Biochemist: The target is the LpdD-like chaperone-like domain-containing protein from Paenibacillaceae: MGTFDDLELKAIRLGLDHLIVITGGAAHVGAASTSFPAANGAIETYTAAVPGHKEHLLTDGLADQISRQLGVTAVVVMGIHYDGLKPEEIEEISRRTERMVDSYIAEIKSANG

The starting design is a 75-residue minibinder: SAELERAAAELERMQNEALAFLVSEYEENGKTKKEVMKKYKKLAKKLKKIAKKSPKMKRLFKMFQFIFLTWYESQ

In silico complex, binder last:
Amino acid sequence: MGTFDDLELKAIRLGLDHLIVITGGAAHVGAASTSFPAANGAIETYTAAVPGHKEHLLTDGLADQISRQLGVTAVVVMGIHYDGLKPEEIEEISRRTERMVDSYIAEIKSANG
Amino acid sequence: SAELERAAAELERMQNEALAFLVSEYEENGKTKKEVMKKYKKLAKKLKKIAKKSPKMKRLFKMFQFIFLTWYESQ
């Protein structure tokens, strides 16, 4: 199984809000999702997907999670590309992106407390 | 809730079994990509309905789709 040590999360704070960029491999932007608390109290998510890319299947949930947990607007941009992946490797990549976002949320909550 | 966590764990188990099945249909049982996609669409429809119970389960289902479709297109 190949190593995915170059998977990386970068964050930029935009006032109260968060811009998250997740990249790995020969990265090109595959999707961007924006989530925010709507007036009715629900989290709304809007996603732009680049044709032929699948990252929107991950960015939807990640942006929703950040917005839901932190109560602010979150944008998640993702570009991940590795050649010749087995299903287990694709799952590992997916789980790592979740863990990276979980860790980021935890750090923000700790800093705010 | 404990009930939703149990449902999420069961969905994850079902999705892992579906992935193993779909991959083996192509790699071991001689099915074409078109045949495997047809089987995927039927399984995904069922799994999607189950996943509507919570945001966590919806994320699990989308991860299942990401894994399958990424693998499938590389074949």
């Amino acid at each position: 199984m190949g190593t995915f040590d170059d998977l990386e999360l970068k964050a930029i704070r935009l006032g109260l809000d968060h811009l998250i960029v997740i990249t790995g491999g020969a990265a090109h932007v595959g999707a961007a999702s924006t989530s925010f608390p709507a007036a009715n109290g629900a989290i709304e998510t809007y996603t732009a997907a680049v044709p032929g890319h699948k990252e929107h299947l991950l960015t939807d949930g990640l942006a929703d999670q950040i917005s839901r947990q932190l109560g602010v607007t979150a944008v998640v941009v993702m570009g991940i590309h590795y050649d010749g992946l087995k299903p287990e490797e694709i799952e590992e990549i997916s789980r790592r992106t979740e863990r990276m976002v979980d860790s980021y949320i935890a750090e923000i909550k700790s800093a705010n407390g | 809730s404990a009930e939703l966590e149990r449902a999420a764990a069961e969905l994850e188990r079902m999705q892992n079994e579906a992935l193993a099945f779909l991959v083996s249909e192509y790699e071991e049982n001689g099915k074409t990509k078109k045949e495997v996609m047809k089987k995927y669409k039927k399984l995904a429809k069922k799994l999607k309905k189950i996943a509507k119970k919570s945001p966590k389960m919806k994320r699990l289902f989308k991860m299942f789709q990401f894994i399958f479709l990424t693998w499938y297109e590389s074949q």

Where do they meet?

Structural biologist: All structures and outcomes here are computed, not measured. The binder's third helix lies against a mostly helical site, where target L57, L58, P87 and I90 form a nonpolar patch bordered by charged K54, D60, E91, R95 and E98. The binder's first helix also reaches target R95.

Biochemist: Suppose I claim the binder edit E73D improves on the start. Do you agree?

Structural biologist: I agree, it is predicted to bind better, and becomes the running best. Both acids, near the end of the third helix, form a salt bridge with target K54. The shorter aspartate may hold that pairing with less flexibility to lose.

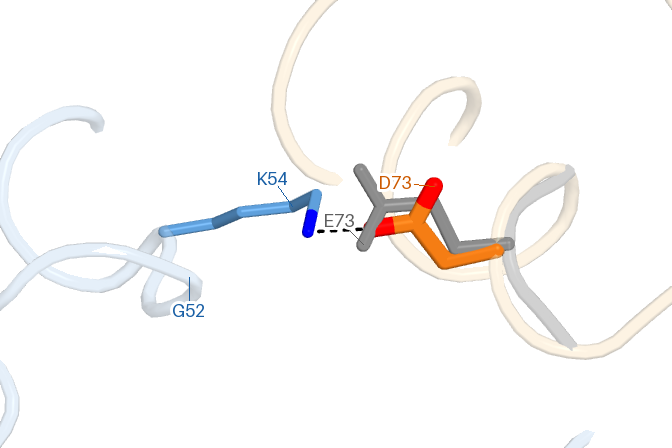
E73D beside target G52 and K54, with the old side chain gray, the new one orange and target residues blue. The close-ups each come from a single predicted structure, whose polar contacts are dashed; the text follows the consensus of the predictions, so the two can differ.

Biochemist: Good or bad for binding: R59L with Q65L?

Structural biologist: Very bad, by prediction. Binder position 59 still touches target G61 and adds E98, while binder position 65 stays against target L57. Those contacts don't explain the drop, though replacing two polar side chains with leucine may suit the charged rim poorly.

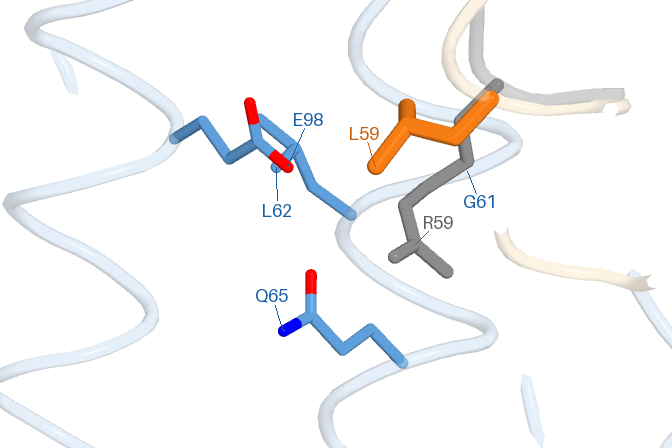
R59L with target G61, L62, Q65 and E98.

Biochemist: Do K62F and I67S reduce affinity?

Structural biologist: No, predicted affinity seems steady, and the running best stands. Binder F62 keeps target L57 but loses the salt bridge to D60. Serine only grazes the target surface where I67 rests on P87, I90 and E91. A new bridge from binder R59 to target E98 may compensate.

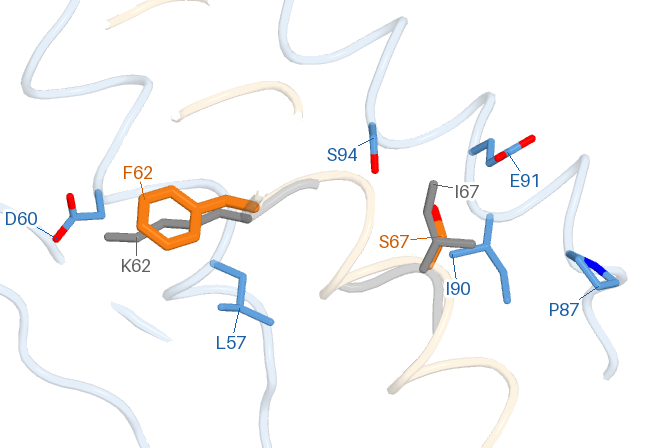
I67S and K62F with target L57, D60, P87, I90, E91 and S94.

Biochemist: Tell me whether the T70W, D73W design gains or loses affinity.

Structural biologist: It loses a great deal in the model. Binder W70 spreads beyond target I90 to residues including L58 and I80, and W73 gives up the salt bridge to target K54. The binder shifts, and its E12 parts from target R95. The rings probably need more room than the original arrangement offers.

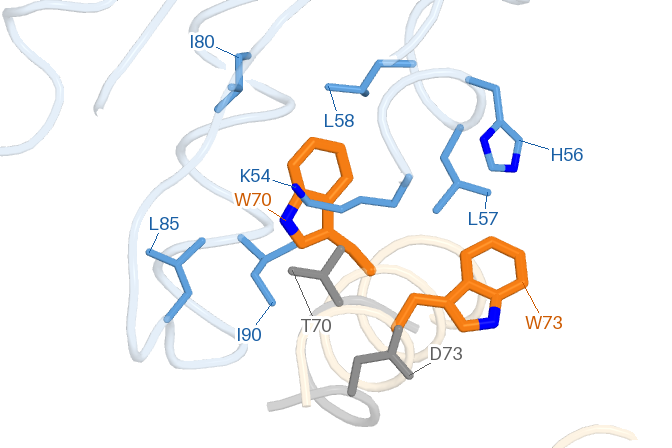
T70W and D73W with target K54, H56, L57, L58, I80, L85 and I90.

Biochemist: How do F66L and D73F alter recognition of the target?

Structural biologist: Predicted recognition worsens sharply, with no reliable placement of the binder. In the running best, F66 covers target K54, L57, L58 and I90, and D73 pairs with that lysine. Losing either the ring or the charge could be responsible.

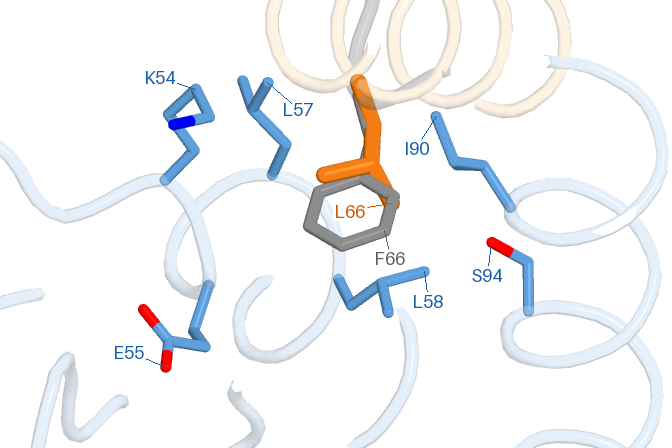
F66L with target K54, E55, L57, L58, I90 and S94.

Biochemist: Say I claim L60E with I67Y beats the running best. Agree or disagree?

Structural biologist: Disagree; it is expected to bind worse. Binder L60 brushes target R95, whereas glutamate finds no lasting partner. Binder Y67 keeps target I90 and E91 but leaves P87, and binder E12 loses its bridge to target R95. Tyrosine may fit awkwardly, but the two edits can't be separated.

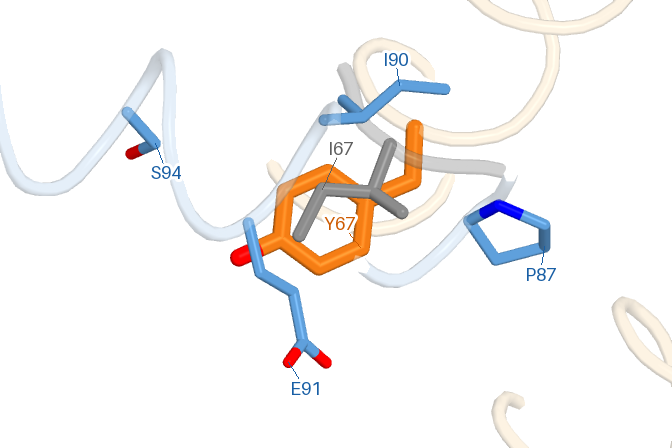
I67Y with target P87, I90, E91 and S94.

Biochemist: Is K62L good or bad for binding?

Structural biologist: Neither, by prediction, so it isn't kept. Leucine still lies against target L57 and touches D60 without the lysine's salt bridge. That suggests the bridge adds little, as is common for charge pairs exposed to water.

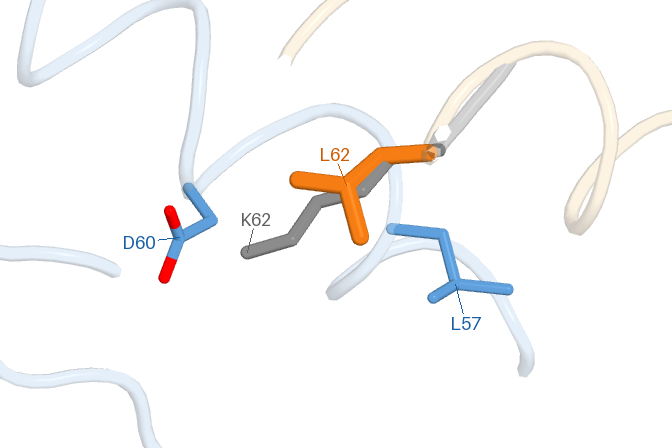
K62L with target L57 and D60.

Biochemist: Does I67V with W71M lower affinity?

Structural biologist: Yes, computed affinity seems to fall. Binder V67 retains target P87, I90 and E91, and binder M71 retains P87. The partners are the same, but both side chains are smaller and may cover them less fully.

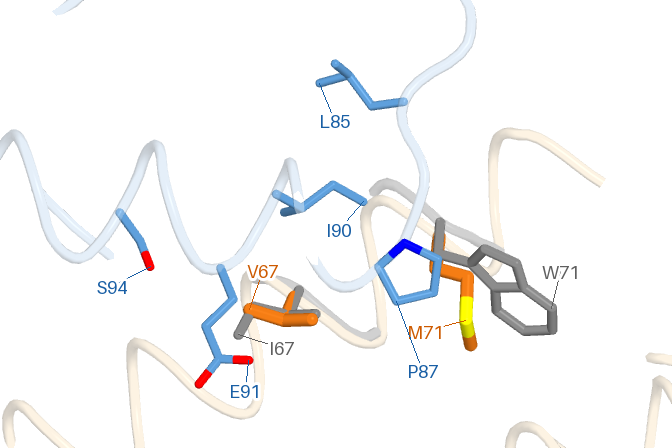
I67V and W71M with target L85, P87, I90, E91 and S94.

Biochemist: Is affinity gained or lost with Q65F and I67T?

Structural biologist: Much is predicted to be lost. The edits alter binder Q65, which lies on target L57, and binder I67, which lies on target P87, I90 and E91. The resulting complex is too uncertain to show new contacts or a cause.

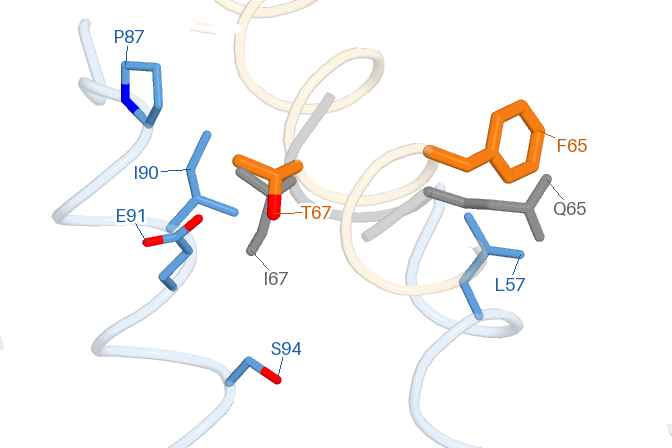
I67T and Q65F with target L57, P87, I90, E91 and S94.

Biochemist: What do L60I and F66L do to recognition?

Structural biologist: Modelled recognition becomes far worse, with no trustworthy bound arrangement. Binder L60 only skims target R95, whereas F66 sits in the middle of the nonpolar patch. Both designs carrying F66L fare badly, which points to the missing ring, although neither isolates it.

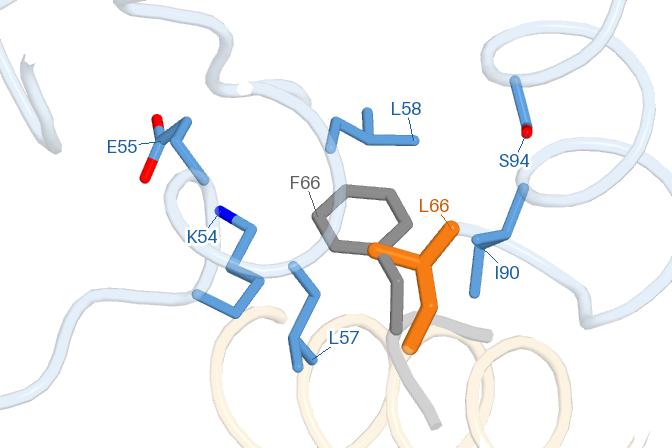
F66L amid target K54, E55, L57, L58, I90 and S94.

Biochemist: My claim is that N16Q with T70V makes a better binder. Do you agree?

Structural biologist: I do, predicted binding improves, and both edits join D73 in the running best. On the first helix, N16 has no stable partner, but the longer glutamine hydrogen-bonds to target E91. Valine replaces threonine's hydroxyl with a methyl, keeping target I90 and adding K54. Either the added reach or the more nonpolar surface could account for the gain.

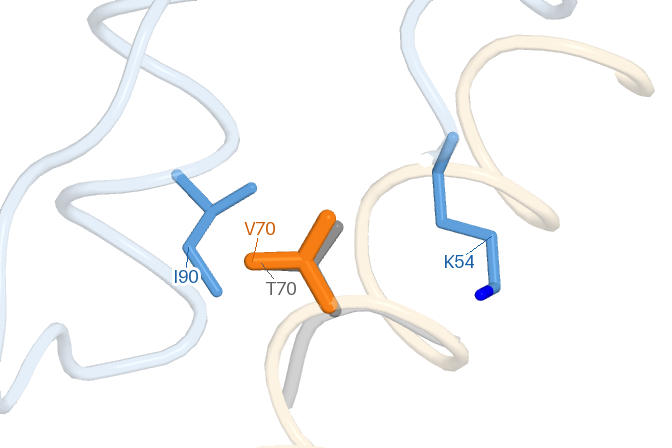
T70V with target K54 and I90.

Biochemist: E12R with L19I: good or bad?

Structural biologist: Neither, in the model, so the running best stays. Binder R12 turns a salt bridge with target R95 into a meeting of like charges, though it still rests against that residue. Binder I19 settles more firmly on target P87, and binder R59 bridges to target E98, perhaps offsetting the repulsion.

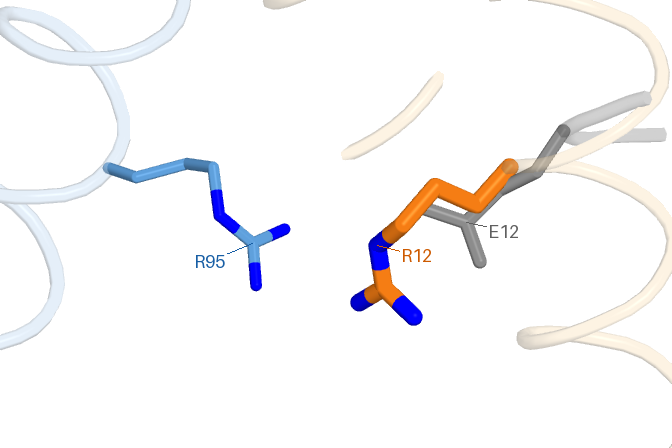
E12R with target R95.

Biochemist: Does W71V reduce affinity?

Structural biologist: Yes, predicted affinity drops steeply. Valine still touches target P87, but probably cannot replace the broad aromatic face that tryptophan offers a proline ring. Binder K62 also loses its bridge to target D60, and new contacts from binder P55 and R59 don't rescue the design.

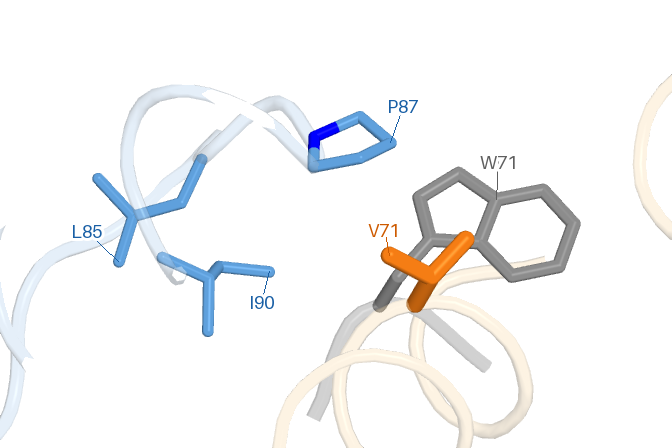
W71V with target L85, P87 and I90.

Biochemist: Tell me whether E12D with K62G gains or loses affinity.

Structural biologist: It is predicted to gain a lot, and becomes the running best. Binder D12 keeps the bridge to target R95. Glycine gives up the bridge to target D60 and scarcely reaches L57 and L58, while binder V23, P55 and R59 pick up target P87, R68 and Q65, respectively. Removing the side chain may let the helix settle closer, but the shorter acid could also contribute.

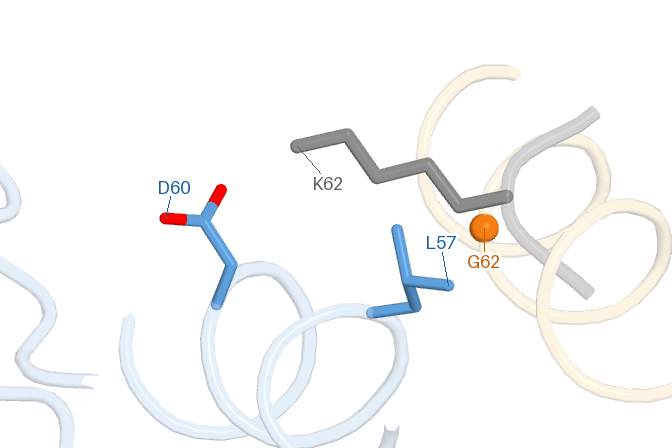
K62G with target L57 and D60.

Biochemist: How does recognition change with Q65I and I67Y?

Structural biologist: It is computed to worsen greatly, and the binder's position is too doubtful to read contacts. Binder Q65 otherwise meets target L57, and binder I67 meets target P87, I90 and E91. Every nonpolar replacement of binder Q65 accompanies a large loss, but always alongside another edit.

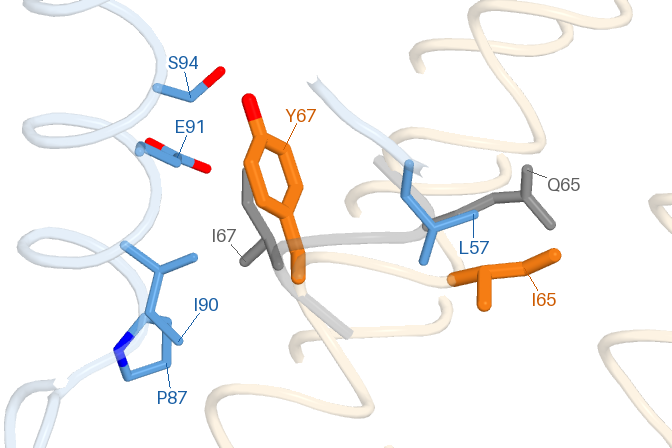
I67Y and Q65I with target L57, P87, I90, E91 and S94.

Biochemist: Agree or disagree: L19Y improves on the running best?

Structural biologist: Disagree; predicted binding is about equal, so it isn't carried forward. Binder L19 has no consistent contact here, while tyrosine lies on target P87 and hydrogen-bonds to its backbone. However, binder I67 loses that proline and binder F66 loses target I90, so gains and losses may cancel.

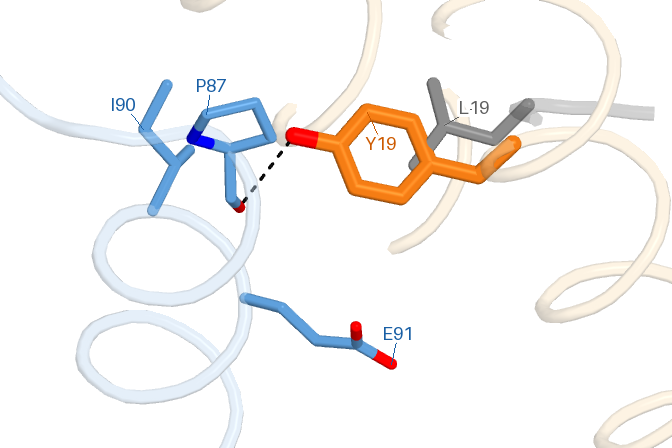
L19Y with target P87, I90 and E91.

Biochemist: Which design is best overall?

Structural biologist: The one with E12D, N16Q, K62G, T70V and E73D, predicted to bind far better than the start: SAELERAAAELDRMQQEALAFLVSEYEENGKTKKEVMKKYKKLAKKLKKIAKKSPKMKRLFGMFQFIFLVWYDSQ

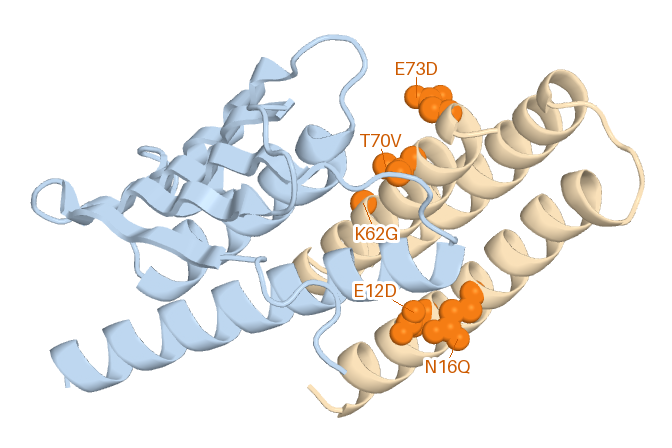
The final complex, with the target pale blue, the binder pale orange and side chains that differ from the start as orange spheres.

Biochemist: So what does this target want from a binder?

Structural biologist: The predictions favor a nonpolar face on the binder's third helix: aromatic F66 over target L58 and I90, W71 against target P87, and medium-sized I67 and V70 around target I90. At the edges, they favor short acids at binder positions 73 and 12, facing target K54 and R95, though position 12 appears tolerant. Binder R59 pairs with target E98, and binder Q65 rests on target L57. Glycine at binder position 62 and glutamine at 16 belong to the best design, each supported only as half of a pair.

The predictions argue most directly against shrinking W71 to valine. From paired edits, they also discourage leucine at 66, tyrosine at 67, large rings at 70 and 73, and nonpolar replacements at 59 and 65.